User: The target is a Rieske domain-containing protein from Alicyclobacillaceae.

Target sequence: MSLVKVASLPALQEQSMQRVRVNDTDVLLLWVNGTVYAVSDTCTHARVSLADGWLEGDILCCPRHGGKFDLKTGKAVAFPAIRSLPKYLVHVDGEDVYVDVE

Starting antibody Fv, numbered sequentially along each chain: VH: QVHLVQSGSELKKPGASVKVSCKASGYSFTGNEVKWVRQAPGQGLEWMGWIDTVEGVPAYAQGFTGRFVFSLDTSVDTAFLEISSLKTEDTGIYYCATDIDVDGDDDDGGPEEREVWGRGTLVTVSS VL: QSVLTQPPSASGTPGQSVNISCSGSSSNIKKYLVYWYQQLPGTAPKLLIYRHNKRPSGVPDRFSGSKSDTSASLAISGLRSEDEADYYCATWDKSEFSELFGGGTKLTVL

In silico complex, binder last:
Amino acid sequence: MSLVKVASLPALQEQSMQRVRVNDTDVLLLWVNGTVYAVSDTCTHARVSLADGWLEGDILCCPRHGGKFDLKTGKAVAFPAIRSLPKYLVHVDGEDVYVDVE
Amino acid sequence: QVHLVQSGSELKKPGASVKVSCKASGYSFTGNEVKWVRQAPGQGLEWMGWIDTVEGVPAYAQGFTGRFVFSLDTSVDTAFLEISSLKTEDTGIYYCATDIDVDGDDDDGGPEEREVWGRGTLVTVSS
Amino acid sequence: QSVLTQPPSASGTPGQSVNISCSGSSSNIKKYLVYWYQQLPGTAPKLLIYRHNKRPSGVPDRFSGSKSDTSASLAISGLRSEDEADYYCATWDKSEFSELFGGGTKLTVL
């Protein structure tokens, strides 16, 4: 398993969220309070892109039916989300963001 | 080819029960919700709620939290709507619908969506 | 009492364009994904537009959607007689914890 360069840190800092594809996995990158998170871009309830959602602190909000996920743990924290959102390993080197989806 | 095959029309008296089936053909339910939508005669569409196909957890719209029960039997890829204590105002067409996964992305890189709807089940409740 | 408001009817002649509005609020359209459905007479609804402005495969590009703040719009260009149908917008509403459908717009092609 290996890290893949997926994004520019400055661009991610400006947008707060960025959807990228890594080895056939759709990943959502997030910049929240000095931390880069990488999670599955697909809501575990409705199979829609979370890139269209929003942040409430460290909570990622799904734009389909209001499910929510804690970015620190990946756990679902608001119904209708029940199953955890997969999290991925992130490495930042200078201005480059790397993700390992395996 | 994916279809949702719904059970046939029902004619019932007030106070009776009905169970509508919604069977997937050419598709197994795979983590997408099955939603139920009612349409009273000459009226618009009314969301009743959904059932999650992985955990089997239903959610109901406020007007449907009593006499309406969603269930799922994944061994035969069939969702069910049961209505108890039928009232004349329950008369209408009941649709099931689900999202299905498709290959490919839309033009901004997001997943393409496709919904499949059953043809509807007419439930008529009259004295 | 959250509602999505659509005009009850719309009309046009073949070849013209028509817009169907859908007005909502900050508890629904502002935050959540907007969907449009076409219901031809005597048939089940069909998904026409997803995520505000995307078309499923098989939907002609003369159908388009847009969203701005608390409102959404369905545009149909190059009207054809087969477009005569009822059209519904739909989105999630946080305050009612429900999916809302608009009241529907009956499109007549004259």
């Amino acid at each position: 398993m290996s890290l893949v360069k997926v994004a520019s840190l400055p661009a991610l800092q400006e947008q707060s969220m960025q959807r990228v594809r890594v080895n056939d996995t759709d990943v959502l990158l997030l910049w929240v309070n000095g931390t880069v998170y990488a999670v599955s871009d697909t809501c575990t309830h409705a199979r829609v892109s979370l890139a269209d959602g929003w942040l409430e602190g460290d909570i990622l909000c799904c734009p389909r039916h209001g499910g929510k996920f804690d970015l620190k743990t990946g756990k679902a924290v608001a119904f209708p989300a029940i199953r955890s959102l997969p999290k991925y390993l992130v490495h930042v080197d200078g201005e480059d963001v790397y993700v390992d989806v395996e | 080819q994916v279809h949702l095959v719904q059970s046939g029309s029902e004619l019932k008296k007030p106070g009776a029960s009905v169970k509508v089936s919604c069977k997937a053909s050419g598709y197994s339910f795979t983590g997408n919700e099955v939603k139920w939508v009612r349409q009273a005669p000459g009226q618009g569409l009314e969301w009743m709620g959904w059932i999650d196909t992985v955990e089997g957890v239903p959610a109901y719209a406020q007007g449907f939290t009593g006499r309406f029960v969603f269930s799922l039997d994944t061994s035969v890829d069939t969702a069910f709507l049961e209505i108890s204590s039928l009232k004349t105002e329950d008369t209408g067409i009941y649709y099931c619908a689900t999202d299905i996964d498709v290959d490919g992305d839309d033009d901004d890189g997001g997943p393409e969506e496709r919904e499949v709807w059953g043809r509807g089940t007419l439930v008529t409740v009259s004295s | 009492q959250s509602v999505l408001t659509q005009p009850p009817s719309a009309s046009g002649t073949p070849g013209q364009s028509v817009n169907i509005s859908c007005s909502g609020s900050s508890s629904n359209i502002k935050k959540y994904l907007v969907y449009w459905y076409q219901q031809l007479p005597g048939t089940a609804p069909k998904l026409l537009i997803y995520r505000h402005n995307k078309r499923p495969s098989g939907v002609p590009d003369r159908f388009s959607g847009s969203k701005s703040d608390t409102s959404a719009s369905l545009a149909i260009s190059g009207l054809r007689s087969e477009d005569e149908a009822d059209y519904y917008c739909a989105t999630w509403d946080k305050s009612e914890f429900s999916e809302l459908f608009g009241g529907g717009t009956k499109l007549t092609v004259l």

Model: All structures and outcomes here are computational predictions, untested by experiment.

User: Is binding preserved in the heavy-chain Asn32→Tyr mutant?

Model: Yes, predicted binding is essentially preserved. This CDR-H1 asparagine only grazes target Arg47, and tyrosine finds no steady contact. The starting design remains the current lead.

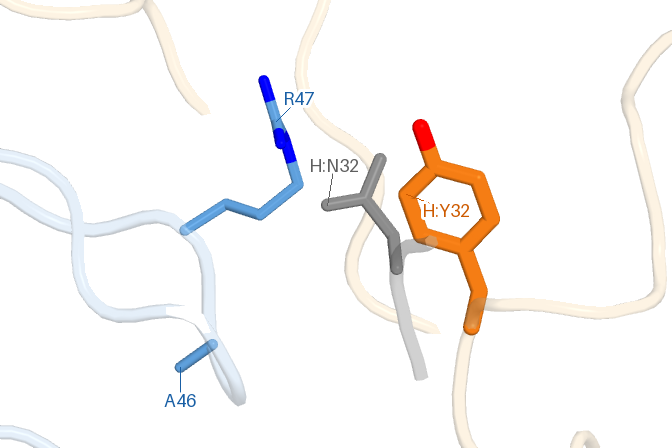
Heavy-chain Asn32→Tyr near target Ala46 and Arg47, with the old side chain gray, the new one orange and target residues blue. Here and below, any dashes link polar atoms that lie close in one sampled model; only those that persist from model to model count as bonds in the text.

User: Does heavy-chain Glu33→Tyr strengthen the hold on the target?

Model: Yes, it strengthens predicted binding and becomes the current lead. Glutamate hydrogen-bonds to target His45, whereas tyrosine rests against target His45, Ala46 and His65. Heavy-chain Trp50 loses its hydrogen bond to that same His45, while the heavy-chain Thr30 backbone gains one to target Arg47. Broad aromatic contact seems to suit this histidine-rich patch.

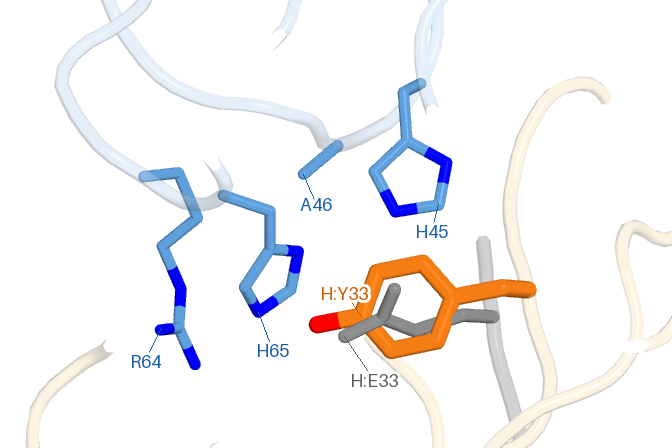
Heavy-chain Glu33→Tyr with target His45, Ala46, Arg64 and His65.

User: Would heavy-chain Thr30→Ser bind any differently from the current lead?

Model: Essentially no differently, by prediction, so the lead stands. The backbone hydrogen bond to target Arg47 fades, but heavy-chain Asp108 forms one through its backbone to target Arg19, perhaps compensating.

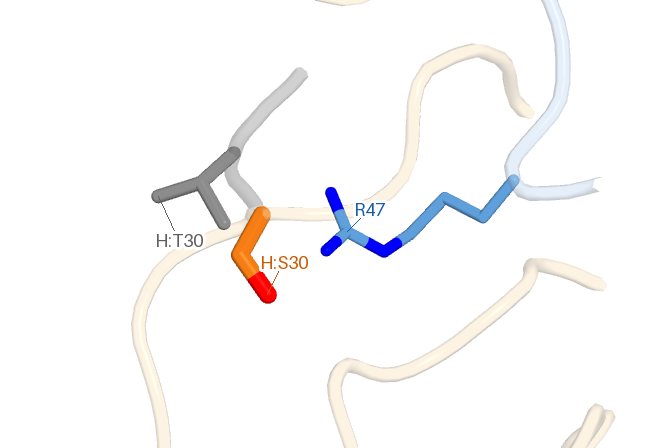
Heavy-chain Thr30→Ser with target Arg47.

User: Is binding preserved with heavy-chain Val54→Lys?

Model: Yes, modelled binding is about the same, and valine stays. Both residues lie against target Arg83 from CDR-H2. Lysine brings positive charge near target Arg47 and Arg83, possibly offset by a new salt bridge from heavy-chain Glu55 to the latter.

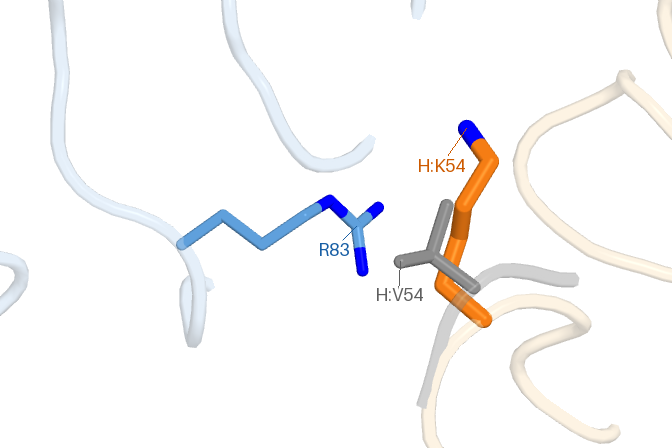
Heavy-chain Val54→Lys with target Arg83.

User: Do heavy-chain Asp105→Arg and Gly110→His, with light-chain Tyr32→Phe, strengthen binding?

Model: Yes, predicted binding strengthens, and all three enter the current lead. In CDR-H3, heavy-chain 105 trades a salt bridge with target Arg21 for one with target Asp26, though it sits near target Arg19 and Arg21. Where glycine hardly reaches, heavy-chain His110 leans on target Arg19 and hydrogen-bonds to target Ser49, which heavy-chain Pro111 releases. Light-chain Phe32 keeps tyrosine's contacts with target Trp54 and Pro63 and adds Gly66. No single edit can be credited.

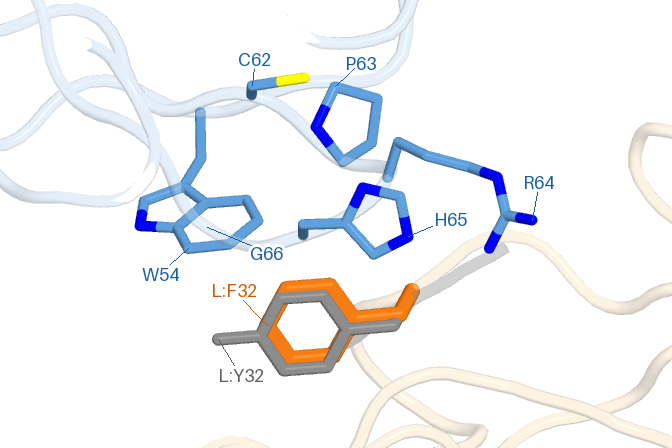
Light-chain Tyr32→Phe with target Trp54, Pro63 and Gly66.

User: Would heavy-chain Asp101→Glu change binding?

Model: Essentially no change is predicted, so aspartate stays. The longer glutamate still lies against target Arg47 but loses the salt bridge, suggesting that this ion pair is dispensable.

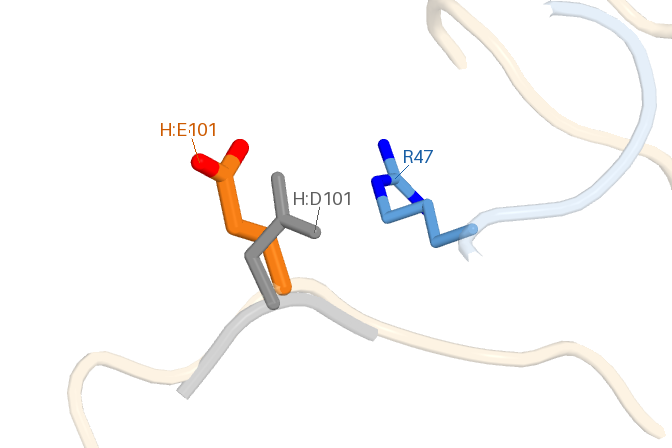
Heavy-chain Asp101→Glu with target Arg47.

User: Is binding preserved with heavy-chain Tyr33→Gly plus light-chain Phe32→Arg and Arg51→Ser?

Model: No, predicted binding is greatly reduced, and the mutant is dropped. Glycine gives up nearly all the ring's contact with target His45, Ala46 and His65. Light-chain Arg32 keeps only target Trp54, and light-chain Ser51 loses the salt bridge to target Asp52. Target Arg64 swaps light-chain Glu99 for heavy-chain Asp99 and Glu113. The lost packing is a likely cause, though the edits cannot be separated.

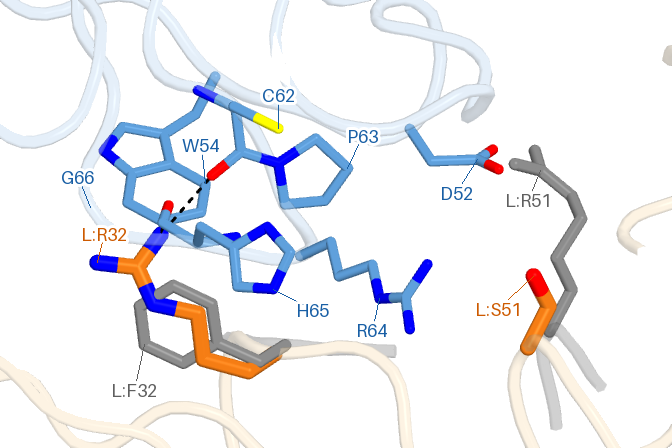
Light-chain Phe32→Arg and Arg51→Ser with target Asp52, Trp54 and Pro63.

User: Do heavy-chain Asp52→Trp and light-chain Arg51→His strengthen the hold?

Model: No, computed binding gets weaker, so neither is kept. Tryptophan retains contact with target Ile82 and adds a hydrogen bond to target His45, but forfeits the salt bridge to target Arg83. Histidine replaces the salt bridge to target Asp52 with a hydrogen bond. The new contacts may not repay the lost charge pairing.

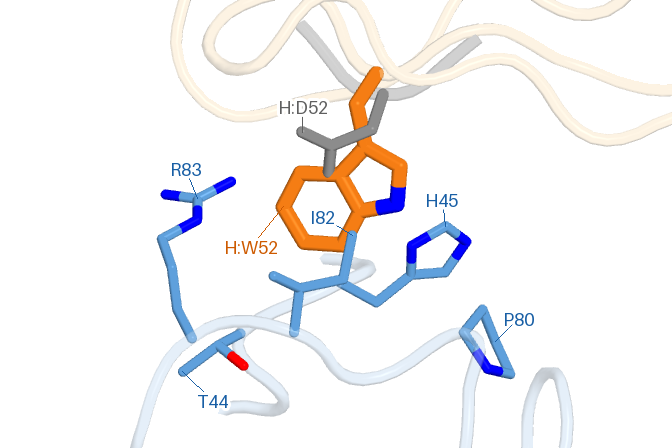
Heavy-chain Asp52→Trp with target His45, Ile82 and Arg83.

User: Would light-chain Tyr35→Asp, Phe97→Tyr and Glu99→Ser make a difference?

Model: Yes, this mutant is expected to bind more weakly and is set aside. Aspartate replaces tyrosine's packing and hydrogen bond on target Arg64 with a salt bridge. Serine loses its predecessor's bridge to that arginine, although heavy-chain Glu113 gains one. Light-chain Tyr97 hydrogen-bonds to the target Phe79 backbone but leaves target Pro80. Charge pairing alone may not replace the lost ring contacts.

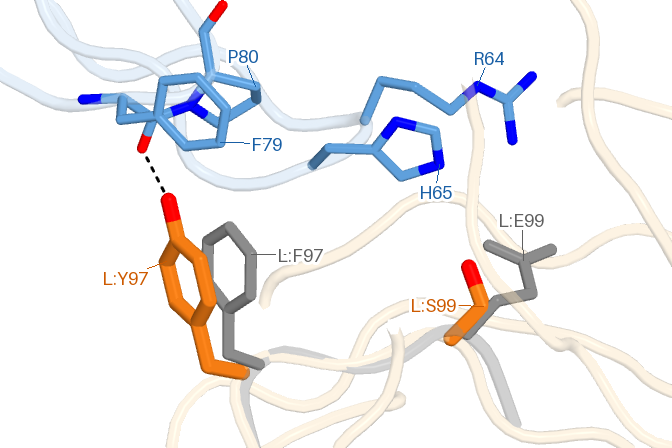
Light-chain Phe97→Tyr and Glu99→Ser with target Arg64, His65, Phe79 and Pro80.

User: Is binding preserved with light-chain Glu96→Leu?

Model: Yes, it is essentially preserved in the prediction, probably because neither side chain steadily touches the target from this CDR-L3 position. Glutamate stays.

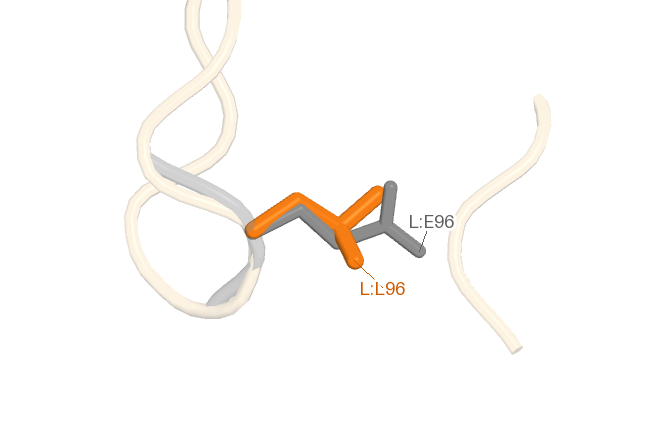
Light-chain Glu96→Leu, with no target residue close enough to draw.

User: Do heavy-chain Val57→Ile and Ile100→Val strengthen binding?

Model: No, predicted binding stays roughly where it is, as does the lead. Isoleucine covers the same hydrophobic target residues as valine, Phe79 and Ile82, and heavy-chain 100 has no steady contact either way. Heavy-chain Asn32 gains a hydrogen bond to the target Thr44 backbone without evident benefit.

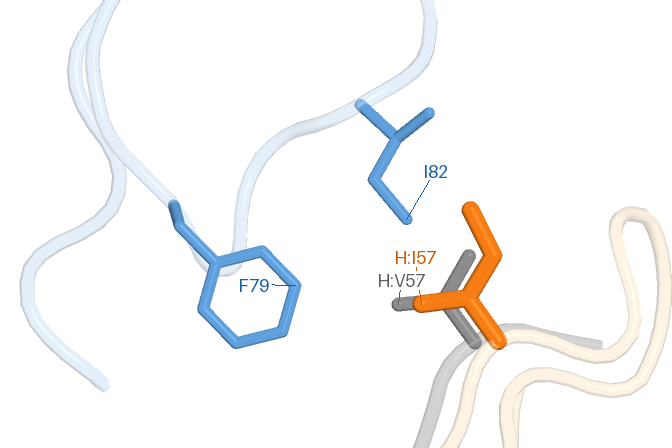
Heavy-chain Val57→Ile with target Phe79 and Ile82.

User: Would heavy-chain Asp52→Trp with light-chain Leu33→Glu and Tyr35→Asn bind differently?

Model: Yes, far more weakly by prediction, and it is discarded. The complex cannot be placed reliably, so the new contacts are unknown. In the lead, heavy-chain Asp52 pairs with target Arg83, light-chain Tyr35 holds target Arg64, and light-chain Leu33 nestles among target Val48, Asp52, Pro63 and Arg64. Glutamate would plausibly fit poorly in that partly hydrophobic spot beside an acid.

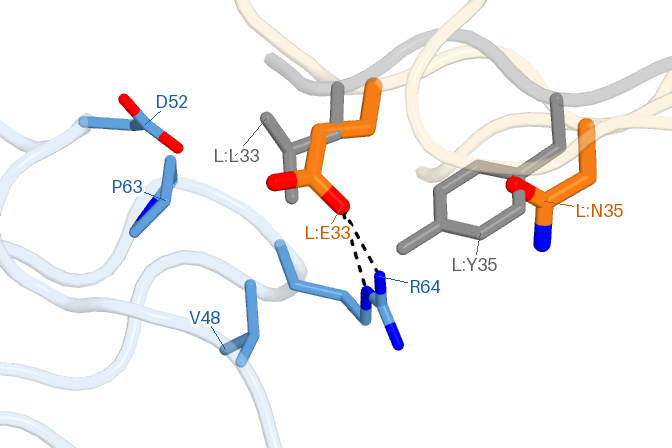
Light-chain Leu33→Glu and Tyr35→Asn with target Val48, Asp52, Pro63 and Arg64.

User: Is binding preserved with heavy-chain Gly31→His and light-chain Leu33→Met?

Model: No, modelled binding is reduced, and the lead stands. Unlike glycine, histidine presses on target Arg47, while heavy-chain Asp101 stops doing so. Methionine keeps the backbone hydrogen bond to target Pro63 and the packing on Pro63 and Arg64, but misses target Val48 and Asp52. Branched leucine may fit better, though either edit could be responsible.

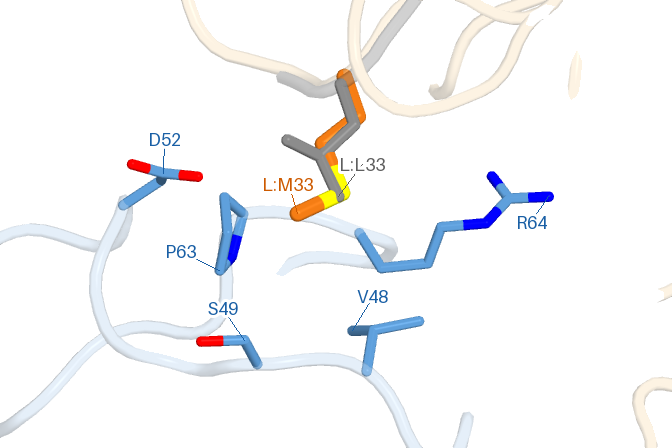
Light-chain Leu33→Met with target Val48, Asp52, Pro63 and Arg64.

User: Do heavy-chain Tyr33→Lys and light-chain Tyr35→Thr strengthen the hold?

Model: No, predicted binding gets much weaker, and both tyrosines stay. Lysine keeps target His45 but loses Ala46 and His65, and threonine lets go of target Arg64. The antibody shifts, shedding CDR-L1 contacts with target Asp52, Trp54 and Pro63, which suggests that one or both rings help seat it.

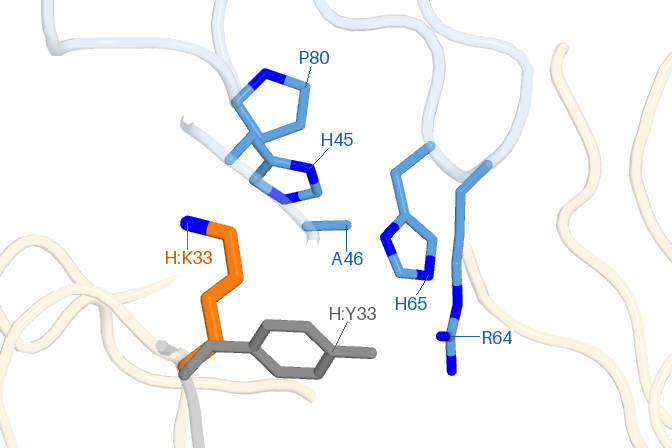
Heavy-chain Tyr33→Lys with target His45, Ala46 and His65.

User: Would heavy-chain Thr30→Asp bind any differently?

Model: Essentially no differently in the prediction, so threonine stays. It only brushes target Arg47 in the current lead, whereas aspartate adds a salt bridge and a backbone hydrogen bond. The contacts do not explain why these bring no gain.

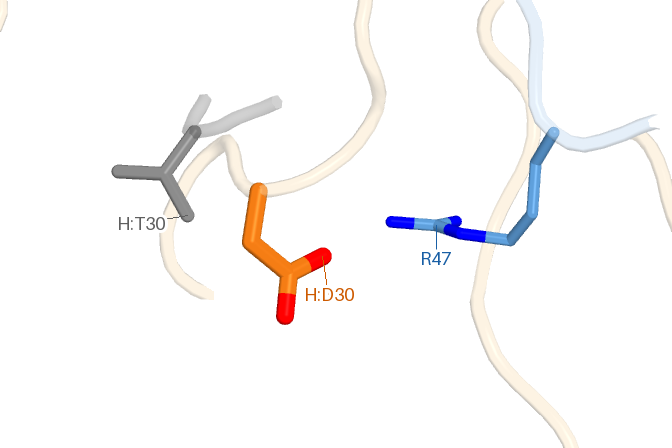
Heavy-chain Thr30→Asp with target Arg47.

User: Is binding preserved with heavy-chain Pro111→Leu?

Model: Yes, computed binding is essentially preserved, and proline stays. It skims target Arg19 and Asp26, and leucine skims only the latter, so little seems at stake.

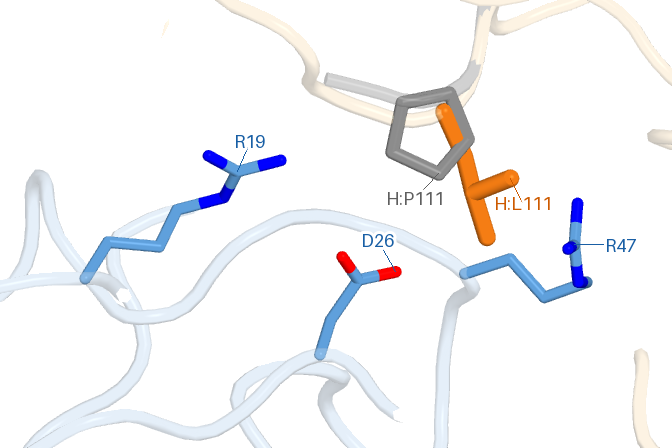
Heavy-chain Pro111→Leu with target Arg19, Asp26 and Arg47.

User: Do heavy-chain Asn32→Asp and Tyr33→Asn, with light-chain Tyr35→Arg, strengthen binding?

Model: No, predicted binding gets weaker, and none is kept. Aspartate gains a salt bridge to target Arg47, but asparagine offers a hydrogen bond to target His45 in place of the ring's broad contact. Light-chain Arg35 puts like charge against target Arg64, and CDR-H2 loses contacts with target Phe79, Ile82 and Arg83. Lost packing and repulsion could both contribute.

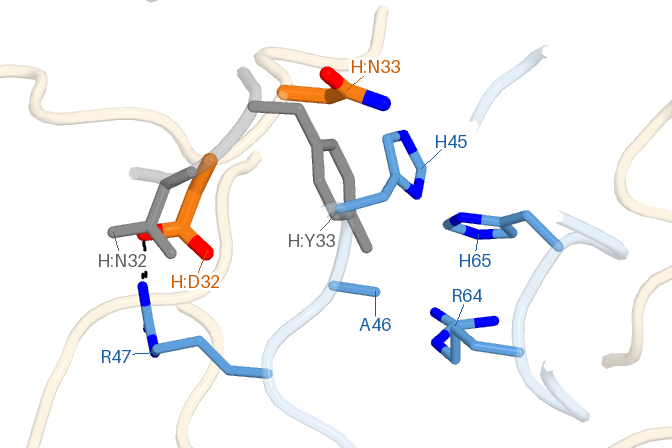
Heavy-chain Tyr33→Asn and Asn32→Asp with target His45, Ala46, Arg47 and His65.

User: Would heavy-chain Asn32→Tyr and Ile100→Val together bind any differently?

Model: Yes, more strongly by prediction, making this mutant the current lead. Tyrosine lies against target Ala46 and Arg47, where asparagine makes only glancing contact, and valine just reaches target Arg47. The backbones of heavy-chain Val102 and Glu112 now hydrogen-bond to that arginine, though heavy-chain Asp101 no longer packs against it. Neither edit helps in its earlier setting, so the gain may depend on their pairing or on other changes in the lead.

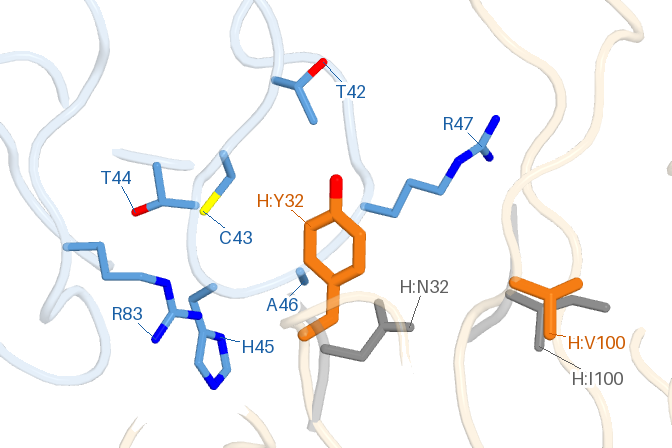
Heavy-chain Asn32→Tyr and Ile100→Val with target His45, Ala46, Arg47 and Arg83.

User: Which design is best overall?

Model: That last mutant, predicted to bind far better than the start, with a confidently modelled interface. It carries heavy-chain Asn32→Tyr, Glu33→Tyr, Ile100→Val, Asp105→Arg and Gly110→His, plus light-chain Tyr32→Phe.

Final sequence: VH: QVHLVQSGSELKKPGASVKVSCKASGYSFTGYYVKWVRQAPGQGLEWMGWIDTVEGVPAYAQGFTGRFVFSLDTSVDTAFLEISSLKTEDTGIYYCATDVDVDGRDDDGHPEEREVWGRGTLVTVSS VL: QSVLTQPPSASGTPGQSVNISCSGSSSNIKKFLVYWYQQLPGTAPKLLIYRHNKRPSGVPDRFSGSKSDTSASLAISGLRSEDEADYYCATWDKSEFSELFGGGTKLTVL

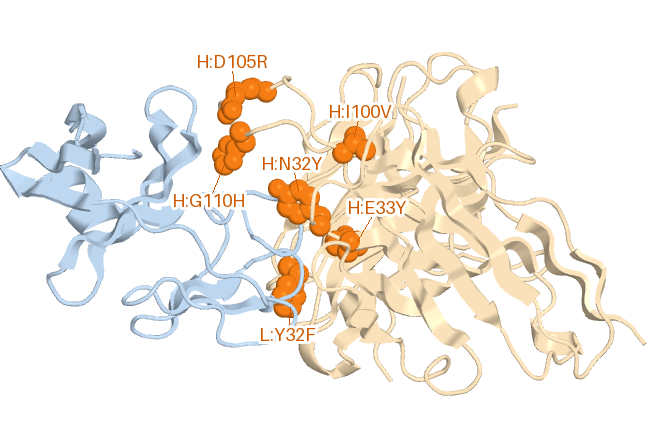
The final complex, target pale blue and binder pale orange, with side chains that differ from the start as orange spheres.

User: What does this target want from a binder?

Model: The predictions favor aromatic packing on its loops. The clearest case is heavy-chain Tyr33, which joins heavy-chain Trp50 on target His45 and His65. Other support comes from combined edits or modelled contacts: heavy-chain Tyr32 on target Ala46 and Arg47, light-chain Tyr35 on target Arg64, light-chain Phe32 and Leu33 around target Pro63, and light-chain Phe97 and heavy-chain Val57 on target Phe79.

They also favor keeping heavy-chain Asp52 opposite target Arg83, light-chain Arg51 opposite target Asp52, and light-chain Glu99 opposite target Arg64. Heavy-chain 30, 54, 101 and 111 and light-chain 96 tolerate the substitutions tried, and an extra salt bridge does not guarantee a gain. The predictions argue against small or charged replacements for heavy-chain Tyr33 and light-chain Tyr35, and against giving up light-chain Leu33, although each of those losses comes alongside other edits.